Mutations in a nanobody directed at a FabA-like domain protein

The site on this FabA-like domain protein from Bacteroidales posed a problem of mixed chemistry. Nonpolar side chains from helices, strands and loops lay among polar groups and exposed backbone, so a binder had to cover the former without stranding the latter. All structures and effects described here were computed, and none was measured.

Target sequence: MTNYDIKSLIPQREPILLVDALVGVEGDMARTQLTVRRDNSFVGDDGLLAEPGLIEHIAQSASAFAGYKAVEAGASEPPVGYIGEVKKFRCFRCPRVGEELQTTVTFGPEVGGVSLLTGETCVGEETLACTQMKIYVAEGSLL

Starting nanobody (VHH) sequence: QVQLQESGGGLVQAGGSLRLSCAASGNIFSLGSMGWYRQAPGKEREFVAAIFIAGSTLYADSVKGRFTISRDNAKNTVYLQMNSLKPEDTAVYYCASDFTPYWGQGTQVTVSS

Predicted complex (target, then binder):
């Protein structure tokens, strides 16, 4: 578990803040946690976090990892990265209010300022969603 | 290399309109989720509006119906159209992407009564 407040790692705030904590970092991999709340964005009347919310949760998880790396490096103005597209998104089930999401994001090798991120969201051992995301960054800044 | 630049602020009378721009430079194909935030003197930075990867939008209650966020992927630019401006909208406005843990200079919006 990292010691950083999530708000120090990413710019999002309520109601669009969809990561509670960055709970672990290991090499190119980070794990985040979110307990789905009624007042989260993308939670509908049915009590489910819709697919766009899962995509955003994974994106914010990647952002938190990038923020962690920047703070650890002591950079005052690190290069900005962008998520350019979502690829191969699959949702097996949308999570319900009260469920605790554990999401793993892994940054692939950076080639020409582009890295392919993979993300997987689970509740316990059940995989709910997975995706790839193409990330544009300054060479070497996130790896 | 890749940067976000806010522009379009200024002084306007209450009831007026302004359009803010957040332009991204660099070699990118499209923007992901983008958001506008604002900070008035002596207050914490607060959420104003967002446009998400899938294209949906969300607004703070205080601006809903008056502000519109939009995106032009061909120009790598996100806009905030601000109508029916009120003195309480006076603030420095900042844009941020998912990967922007650092804030830029912002653009000042001042609404006079």
């Amino acid at each position: 578990m990292t010691n950083y407040d999530i708000k120090s790692l990413i710019p999002q705030r309520e109601p669009i803040l969809l990561v509670d904590a960055l709970v672990g970092v290991e090499g190119d991999m980070a794990r985040t946690q979110l307990t789905v709340r009624r007042d989260n964005s993308f939670v509908g009347d049915d009590g489910l976090l819709a697919e766009p919310g899962l995509i955003e949760h994974i994106a914010q998880s990647a952002s938190a990892f990038a923020g962690y790396k920047a703070v650890e490096a002591g950079a005052s103005e690190p290069p900005v990265g962008y998520i350019g597209e979502v690829k191969k998104f699959r949702c097996f089930r949308c999570p319900r209010v009260g469920e605790e999401l554990q999401t793993t994001v892994t940054f692939g090798p950076e080639v020409g300022g582009v890295s392919l991120l993979t993300g997987e969201t689970c509740v316990g051992e059940e995989t709910l969603a997975c995706t790839q995301m193409k990330i544009y960054v300054a060479e070497g800044s996130l790896l | 290399q890749v940067q976000l630049q806010e522009s379009g602020g200024g002084l306007v009378q209450a009831g007026g309109s302004l359009r803010l721009s957040c332009a991204a430079s660099g070699n990118i194909f499209s923007l992901g989720s983008m958001g506008w935030y604002r900070q008035a003197p002596g207050k914490e930075r607060e959420f104003v509006a967002a446009i998400f990867i899938a294209g949906s939008t969300l607004y703070a209650d205080s601006v809903k119906g008056r502000f519109t966020i939009s995106r032009d992927n061909a120009k790598n630019t996100v806009y905030l159209q601000m109508n029916s401006l009120k003195p309480e909208d006076t603030a420095v406005y900042y844009c941020a992407s998912d990967f922007t843990p650092y804030w830029g200079q912002g653009t000042q919006v001042t609404v006079s009564s």

Residues are numbered sequentially along each chain, without an antibody numbering scheme. Mutations always refer to the binder. Each round was built on and compared with the running best, initially the starting design.

Round 1 introduced p.Ser97Ile/p.Pro101Tyr into CDR3, where Ser97 had rested against target Tyr82 and Pro101 against target Gly67. The variant ranked far lower, and no reliable binding pose emerged. Both replacements added bulk and may have crowded the interface, but their effects could not be separated.

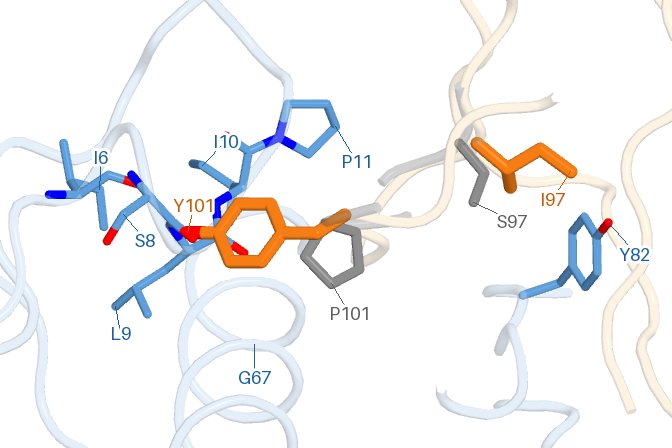
p.Ser97Ile/p.Pro101Tyr overlaid on the earlier pose near target Pro11, Gly67 and Tyr82, with old side chains in gray, new ones in orange and target residues in blue. Dashes in these pictures mark polar contacts in a single prediction; the discussion ignores those that don't recur across predictions.

In round 2, p.Asn27Lys/p.Asp98Ala changed a CDR1 residue with no steady contact and a CDR3 aspartate that hydrogen-bonded to target Gln12, close to the like-charged Glu56. The pair came out behind in the prediction, with its placement uncertain. Alanine removed the possible repulsion but also the side chain's hydrogen bonding, which may have mattered more.

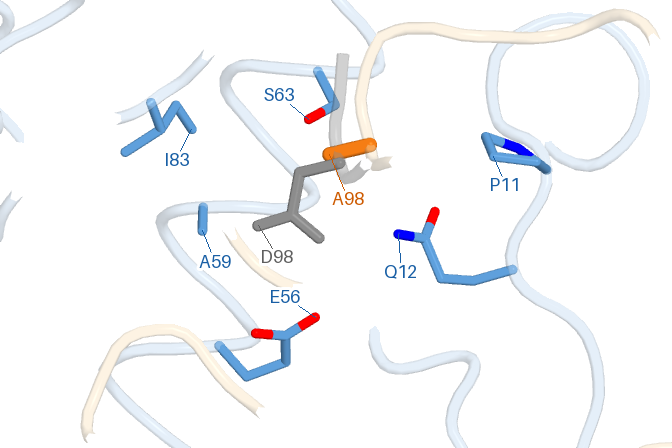
p.Asp98Ala near target Gln12, Glu56 and Ser63.

Round 3 tested p.Ser97Phe/p.Phe99Gln. Ser97 touched target Tyr82, while Phe99 occupied a largely nonpolar pocket involving target Ala62, Ser63, Ile83, Phe107 and Ile135. The combination was predicted to be severely damaging and gave no dependable pose. A polar amide would plausibly suit that pocket poorly, although bulk at position 97 could also have been responsible.

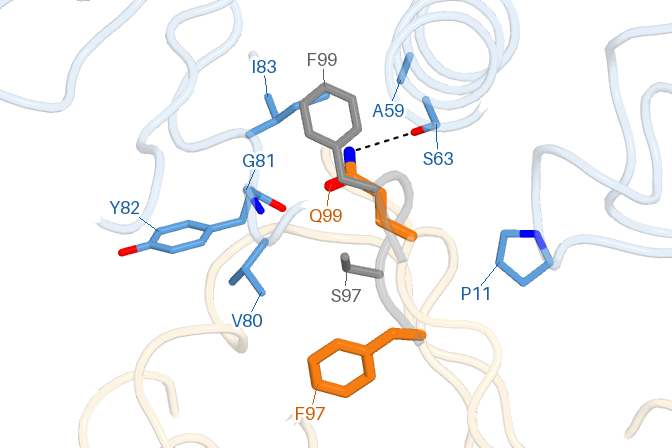
p.Ser97Phe/p.Phe99Gln near target Ser63, Tyr82 and Ile83.

Round 4, p.Asp98Lys/p.Pro101Val, replaced the hydrogen-bond partner of target Gln12 and the proline lying on target Gly67. Predicted affinity fell sharply, and the binder could not be placed with confidence. Any attraction between lysine and target Glu56 was apparently insufficient to offset the loss of the aspartate, the proline or both.

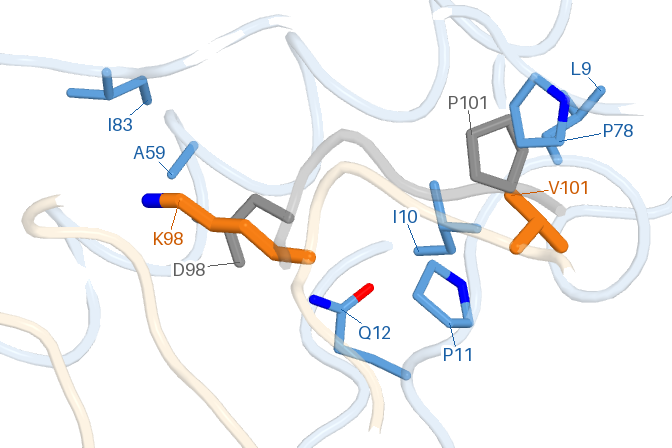
p.Asp98Lys/p.Pro101Val near target Pro11, Gln12 and Pro78.

Round 5 made the single CDR2 mutation p.Phe52Leu, removing a ring that lay against target Ile16, Phe42 and Glu56. This design ranked lower. With no trustworthy pose, the cause remained unclear, but nonpolar character alone was evidently not enough here.

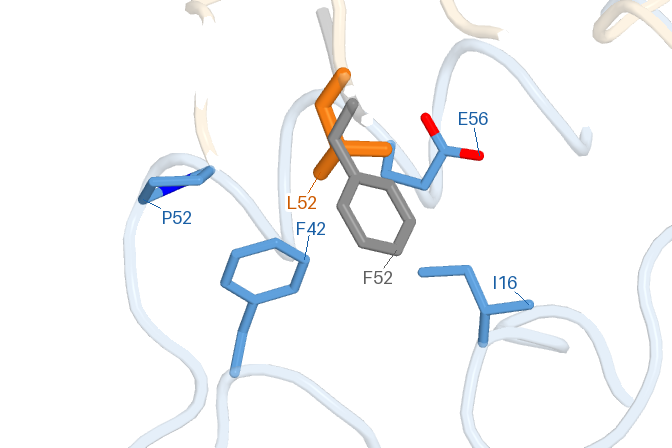
p.Phe52Leu near target Ile16, Phe42 and Glu56.

In round 6, p.Ala54Ser/p.Leu58Lys altered two CDR2 residues, Ala54 on target Pro52 and Leu58 on target Pro15 and Ile16. The variant came out ahead in the prediction and became the running best. Ser54 stayed on target Pro52, Lys58 reached target Ile16, Ser41 and Phe42, and binder Ser56 also met that phenylalanine. Lysine can pack with its hydrocarbon stem while keeping a polar tip, which may have suited this mixed surface, though neither mutation was tested alone.

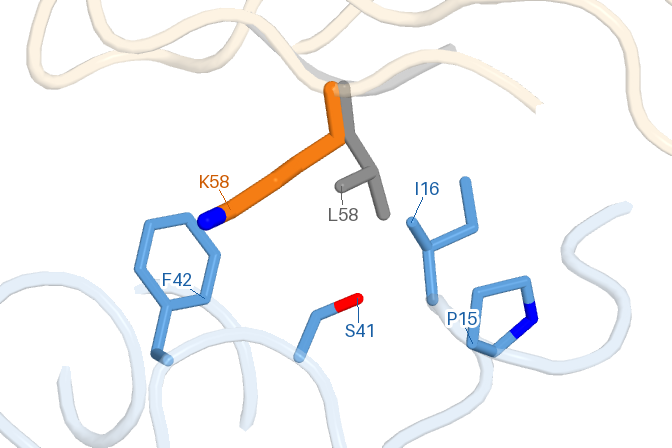
p.Leu58Lys near target Pro15, Ile16, Ser41 and Phe42.

Round 7 combined p.Phe52Pro/p.Phe99Met, exchanging the ring beside target Ile16, Phe42 and Glu56 and the ring in the nonpolar pocket. Predicted affinity rose, and both mutations were carried forward. Binder Pro52 retained only target Phe42, while Met99 kept most of the pocket contacts. Lys58 gained a hydrogen bond to the backbone of target Ser41, although binder Ser30 and Ser33 lost their bonds to the target. Flexible methionine may have fitted the pocket better, or proline may have favorably shaped CDR2 in a way leucine could not.

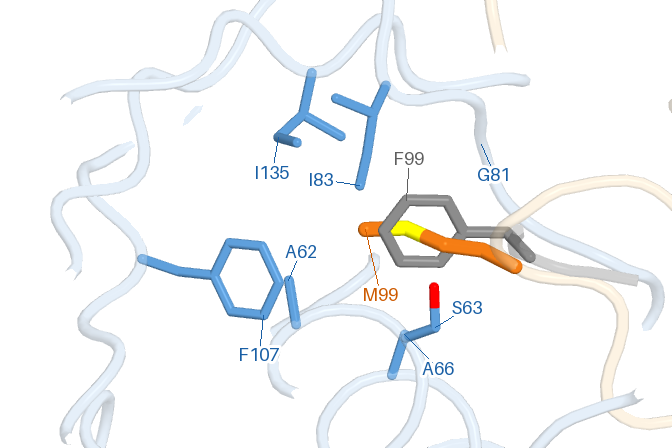
p.Phe99Met among target Ala62, Ser63, Ala66, Ile83, Phe107 and Ile135.

Round 8 applied p.Thr100Met to a CDR3 residue that only grazed target Pro11 and Pro79. The mutation was predicted to be advantageous and was retained. Met100 packed against target Val80, and Met99 gained a backbone-to-backbone hydrogen bond with target Gly81. The longer nonpolar side chain probably helped seat the loop against the start of that strand.

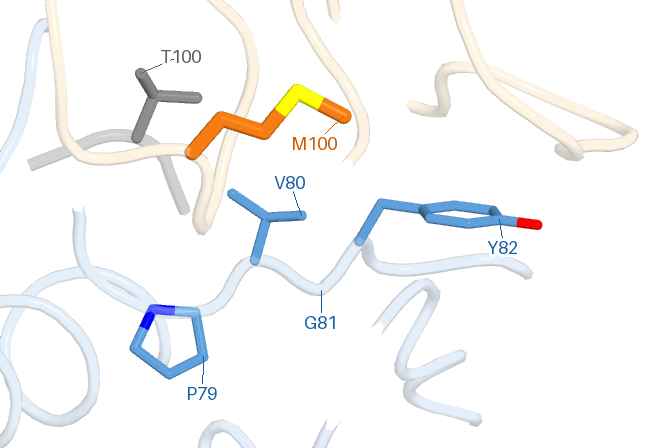
p.Thr100Met near target Pro79, Val80 and Gly81.

Round 9 examined p.Met99Ser, shortening the side chain that contacted target Ser63, Ala66, Gly81, Ile83, Phe107 and Ile135. The result fell far behind in the prediction. Serine hydrogen-bonded to the backbone of target Gly81 and touched Tyr82, but no longer reached into the pocket. This isolated change suggested that a polar contact at the rim could not replace nonpolar filling.

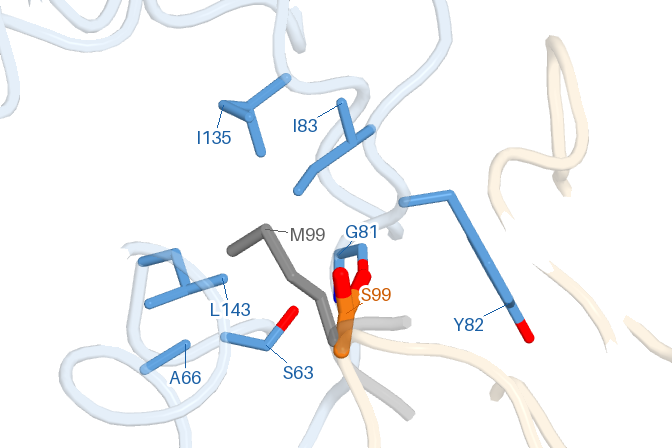
p.Met99Ser near target Ala66, Gly81, Tyr82, Ile83 and Ile135.

In round 10, p.Ile53Lys/p.Asp98Ser replaced a CDR2 residue lying on target Ile83 and Val86, together with the aspartate bonded to target Gln12. Predicted affinity dropped steeply. Lys53 found no stable partner, and Ser98 bonded to target Glu56 instead of Gln12. The pose shifted, and Lys58 left target Ile16 and Phe42. Either the lost nonpolar contact or the redirected hydrogen bond could have unsettled the interface.

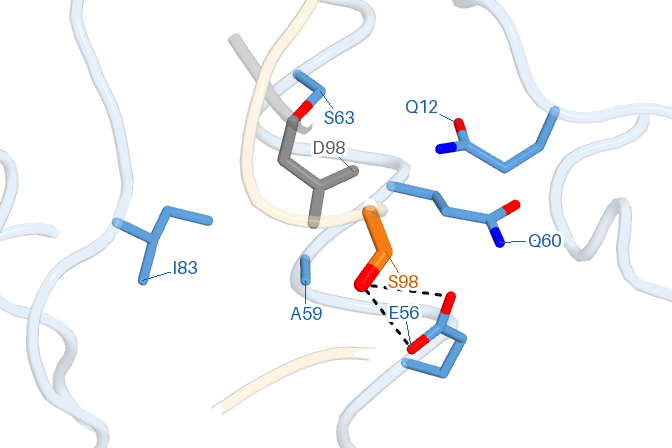
p.Asp98Ser near target Gln12, Glu56 and Ser63.

Round 11 placed p.Ser30Met in CDR1, where the serine now just brushed target Tyr82. The design ranked much lower. Methionine made only marginal contact with target Ile83, while binder Tyr37, Ile53 and Lys58 lost packing on target Pro11, Ile83 and Ile16, respectively. The added bulk seemed to disturb the wider fit without finding a surface of its own.

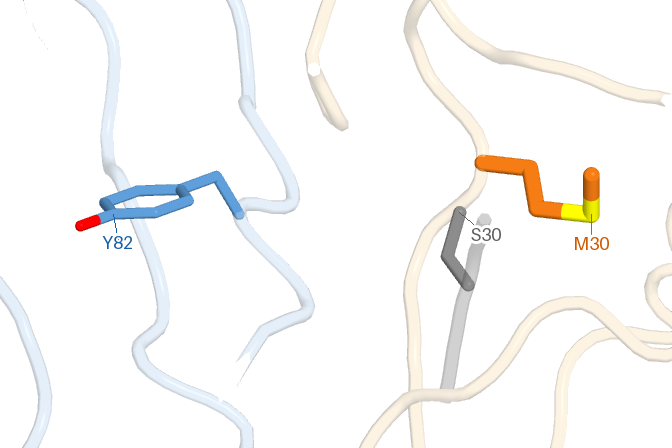
p.Ser30Met beside target Tyr82.

Round 12 tried p.Ile53Asp/p.Ser54Met. Ile53 lay on target Ile83 and Val86, and Ser54 by then touched target Pro52 and Ile55, hydrogen-bonding to the proline's backbone. The pair was predicted to be highly damaging, and no convincing complex formed. Aspartate would bring charge to a nonpolar patch near target Glu56, and methionine could not reproduce the hydroxyl's bond, so either may have contributed.

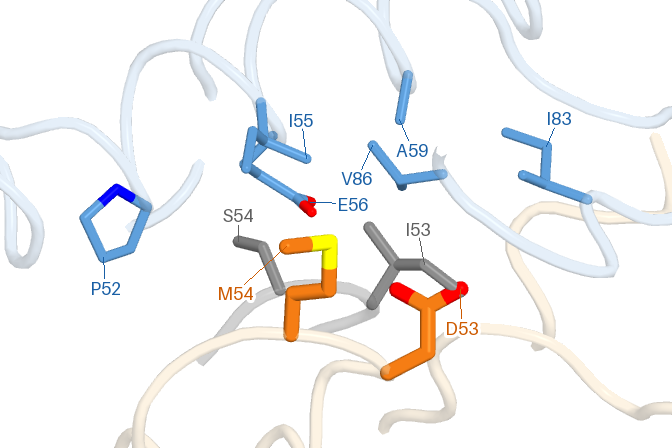
p.Ile53Asp/p.Ser54Met overlaid on the earlier pose near target Pro52, Ile55, Glu56, Ile83 and Val86.

Round 13 introduced p.Asp98Thr at the residue bonded to target Gln12 and close to Glu56. It was predicted to be tolerated, ranking about level with the running best, which stayed unchanged. Threonine preserved the Gln12 bond and packed on target Ala59, and binder Gly32 and Ser33 regained bonds to target Ile83 and Glu56. The negative charge thus appeared dispensable, though removing it brought no clear benefit.

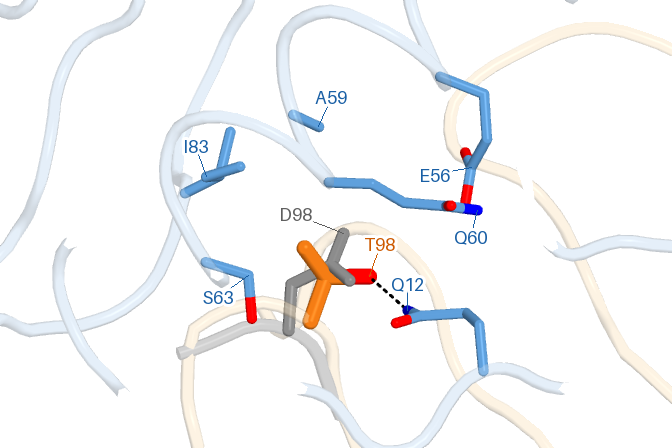
p.Asp98Thr near target Gln12, Glu56 and Ala59.

Round 14 paired p.Lys58Trp/p.Tyr102Met. Lys58 spanned target Ile16, Ser41 and Phe42, and Tyr102 in CDR3 rested on target Val80. The variant came out far behind in the prediction, without a well-defined pose. Rigid tryptophan was unlikely to reproduce the lysine's bond to the target Ser41 backbone, but loss of the tyrosine ring might equally have mattered.

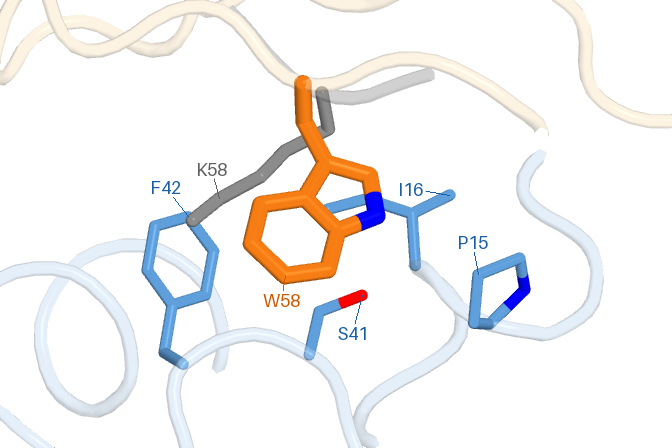
p.Lys58Trp near target Ile16, Ser41 and Phe42.

In round 15, p.Asp98Gly removed the side chain that bonded to target Gln12. Predicted affinity fell markedly. Glycine made a backbone hydrogen bond to target Ser63 but none to Gln12, and neighboring Met99 lost its Gly81 bond and Ile135 contact on the target. Set beside the threonine result, this suggested that the Gln12 bond helped position CDR3, although glycine's flexibility may also have loosened the loop.

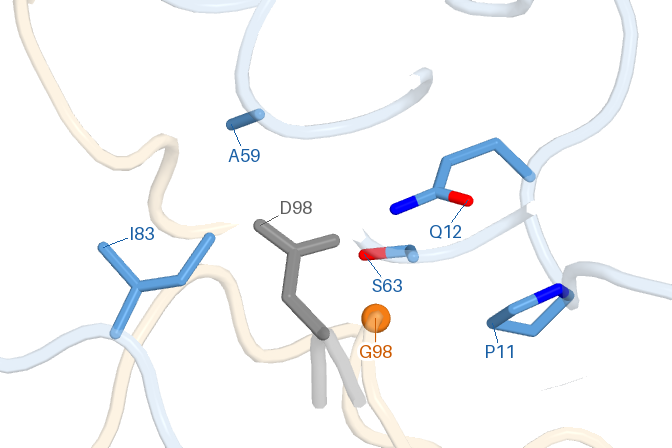
p.Asp98Gly near target Gln12, Ala59 and Ser63.

Round 16 tested p.Ile53Val/p.Ser54Pro, changing the isoleucine on target Ile83 and Val86 and the serine bonded to target Pro52. The design ranked far lower. Val53 only skimmed the surface, while Pro54 still touched target Pro52 and Ile55 but lacked the hydrogen bond. Shorter reach at position 53, or lost bonding and a constrained backbone at 54, could explain the decline.

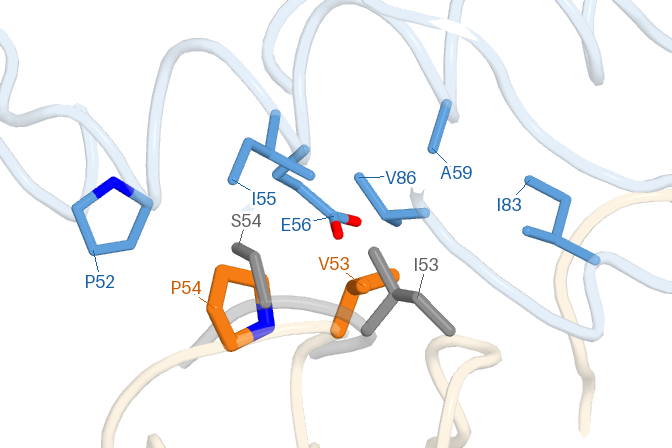
p.Ile53Val/p.Ser54Pro near target Pro52, Ile55, Ile83 and Val86.

Round 17 made p.Met34Val in CDR1, at a residue with no persistent target contact. The variant ranked higher and became the running best. Valine did not engage the target either, although binder Ile53 gained contact with target Ile55. Direct contacts did not explain the gain, which may have reflected altered packing within the nanobody.

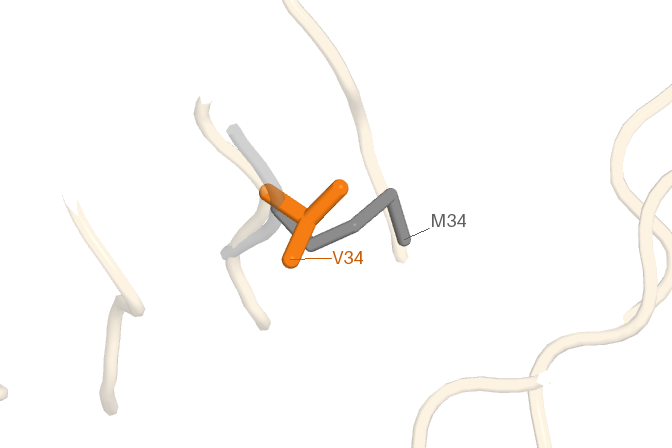
p.Met34Val, with no target residue close enough to be drawn.

The best design overall carried p.Met34Val/p.Phe52Pro/p.Ala54Ser/p.Leu58Lys/p.Phe99Met/p.Thr100Met. It ranked far higher than the starting design, and its interface was predicted with confidence.

Final sequence: QVQLQESGGGLVQAGGSLRLSCAASGNIFSLGSVGWYRQAPGKEREFVAAIPISGSTKYADSVKGRFTISRDNAKNTVYLQMNSLKPEDTAVYYCASDMMPYWGQGTQVTVSS

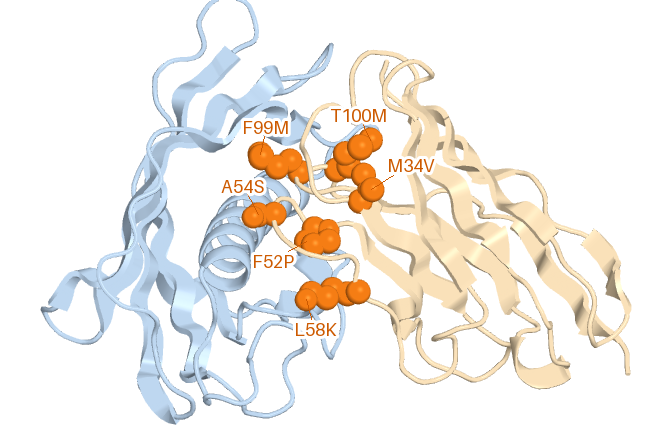
The final complex, with the target in pale blue, the binder in pale orange and side chains that differ from the start as orange spheres.

For this target, the predictions favored a large nonpolar side chain at binder position 99, filling the pocket lined by target Ala66, Ile83, Phe107 and Ile135. Beside it, they favored aspartate or threonine at 98, bonded to target Gln12, and methionine at 100, against target Val80. In CDR2, the preferred arrangement had proline at 52 on target Phe42, isoleucine at 53 on target Ile55 and Ile83, serine at 54 on target Pro52, and lysine at 58 reaching the target Ser41 backbone, although these preferences came from paired mutations. Valine was favored at 34, away from the interface. Framework Tyr37, Phe47 and Trp103, never varied, covered the target loop from Pro11 to Ile16.

The clearest changes to avoid, according to the predictions, were serine at 99, glycine at 98, leucine at 52 and methionine at 30. Bulk at 97, charge at 53 and replacement of Pro101 also accompanied lower predicted affinity, but only in combination with other mutations.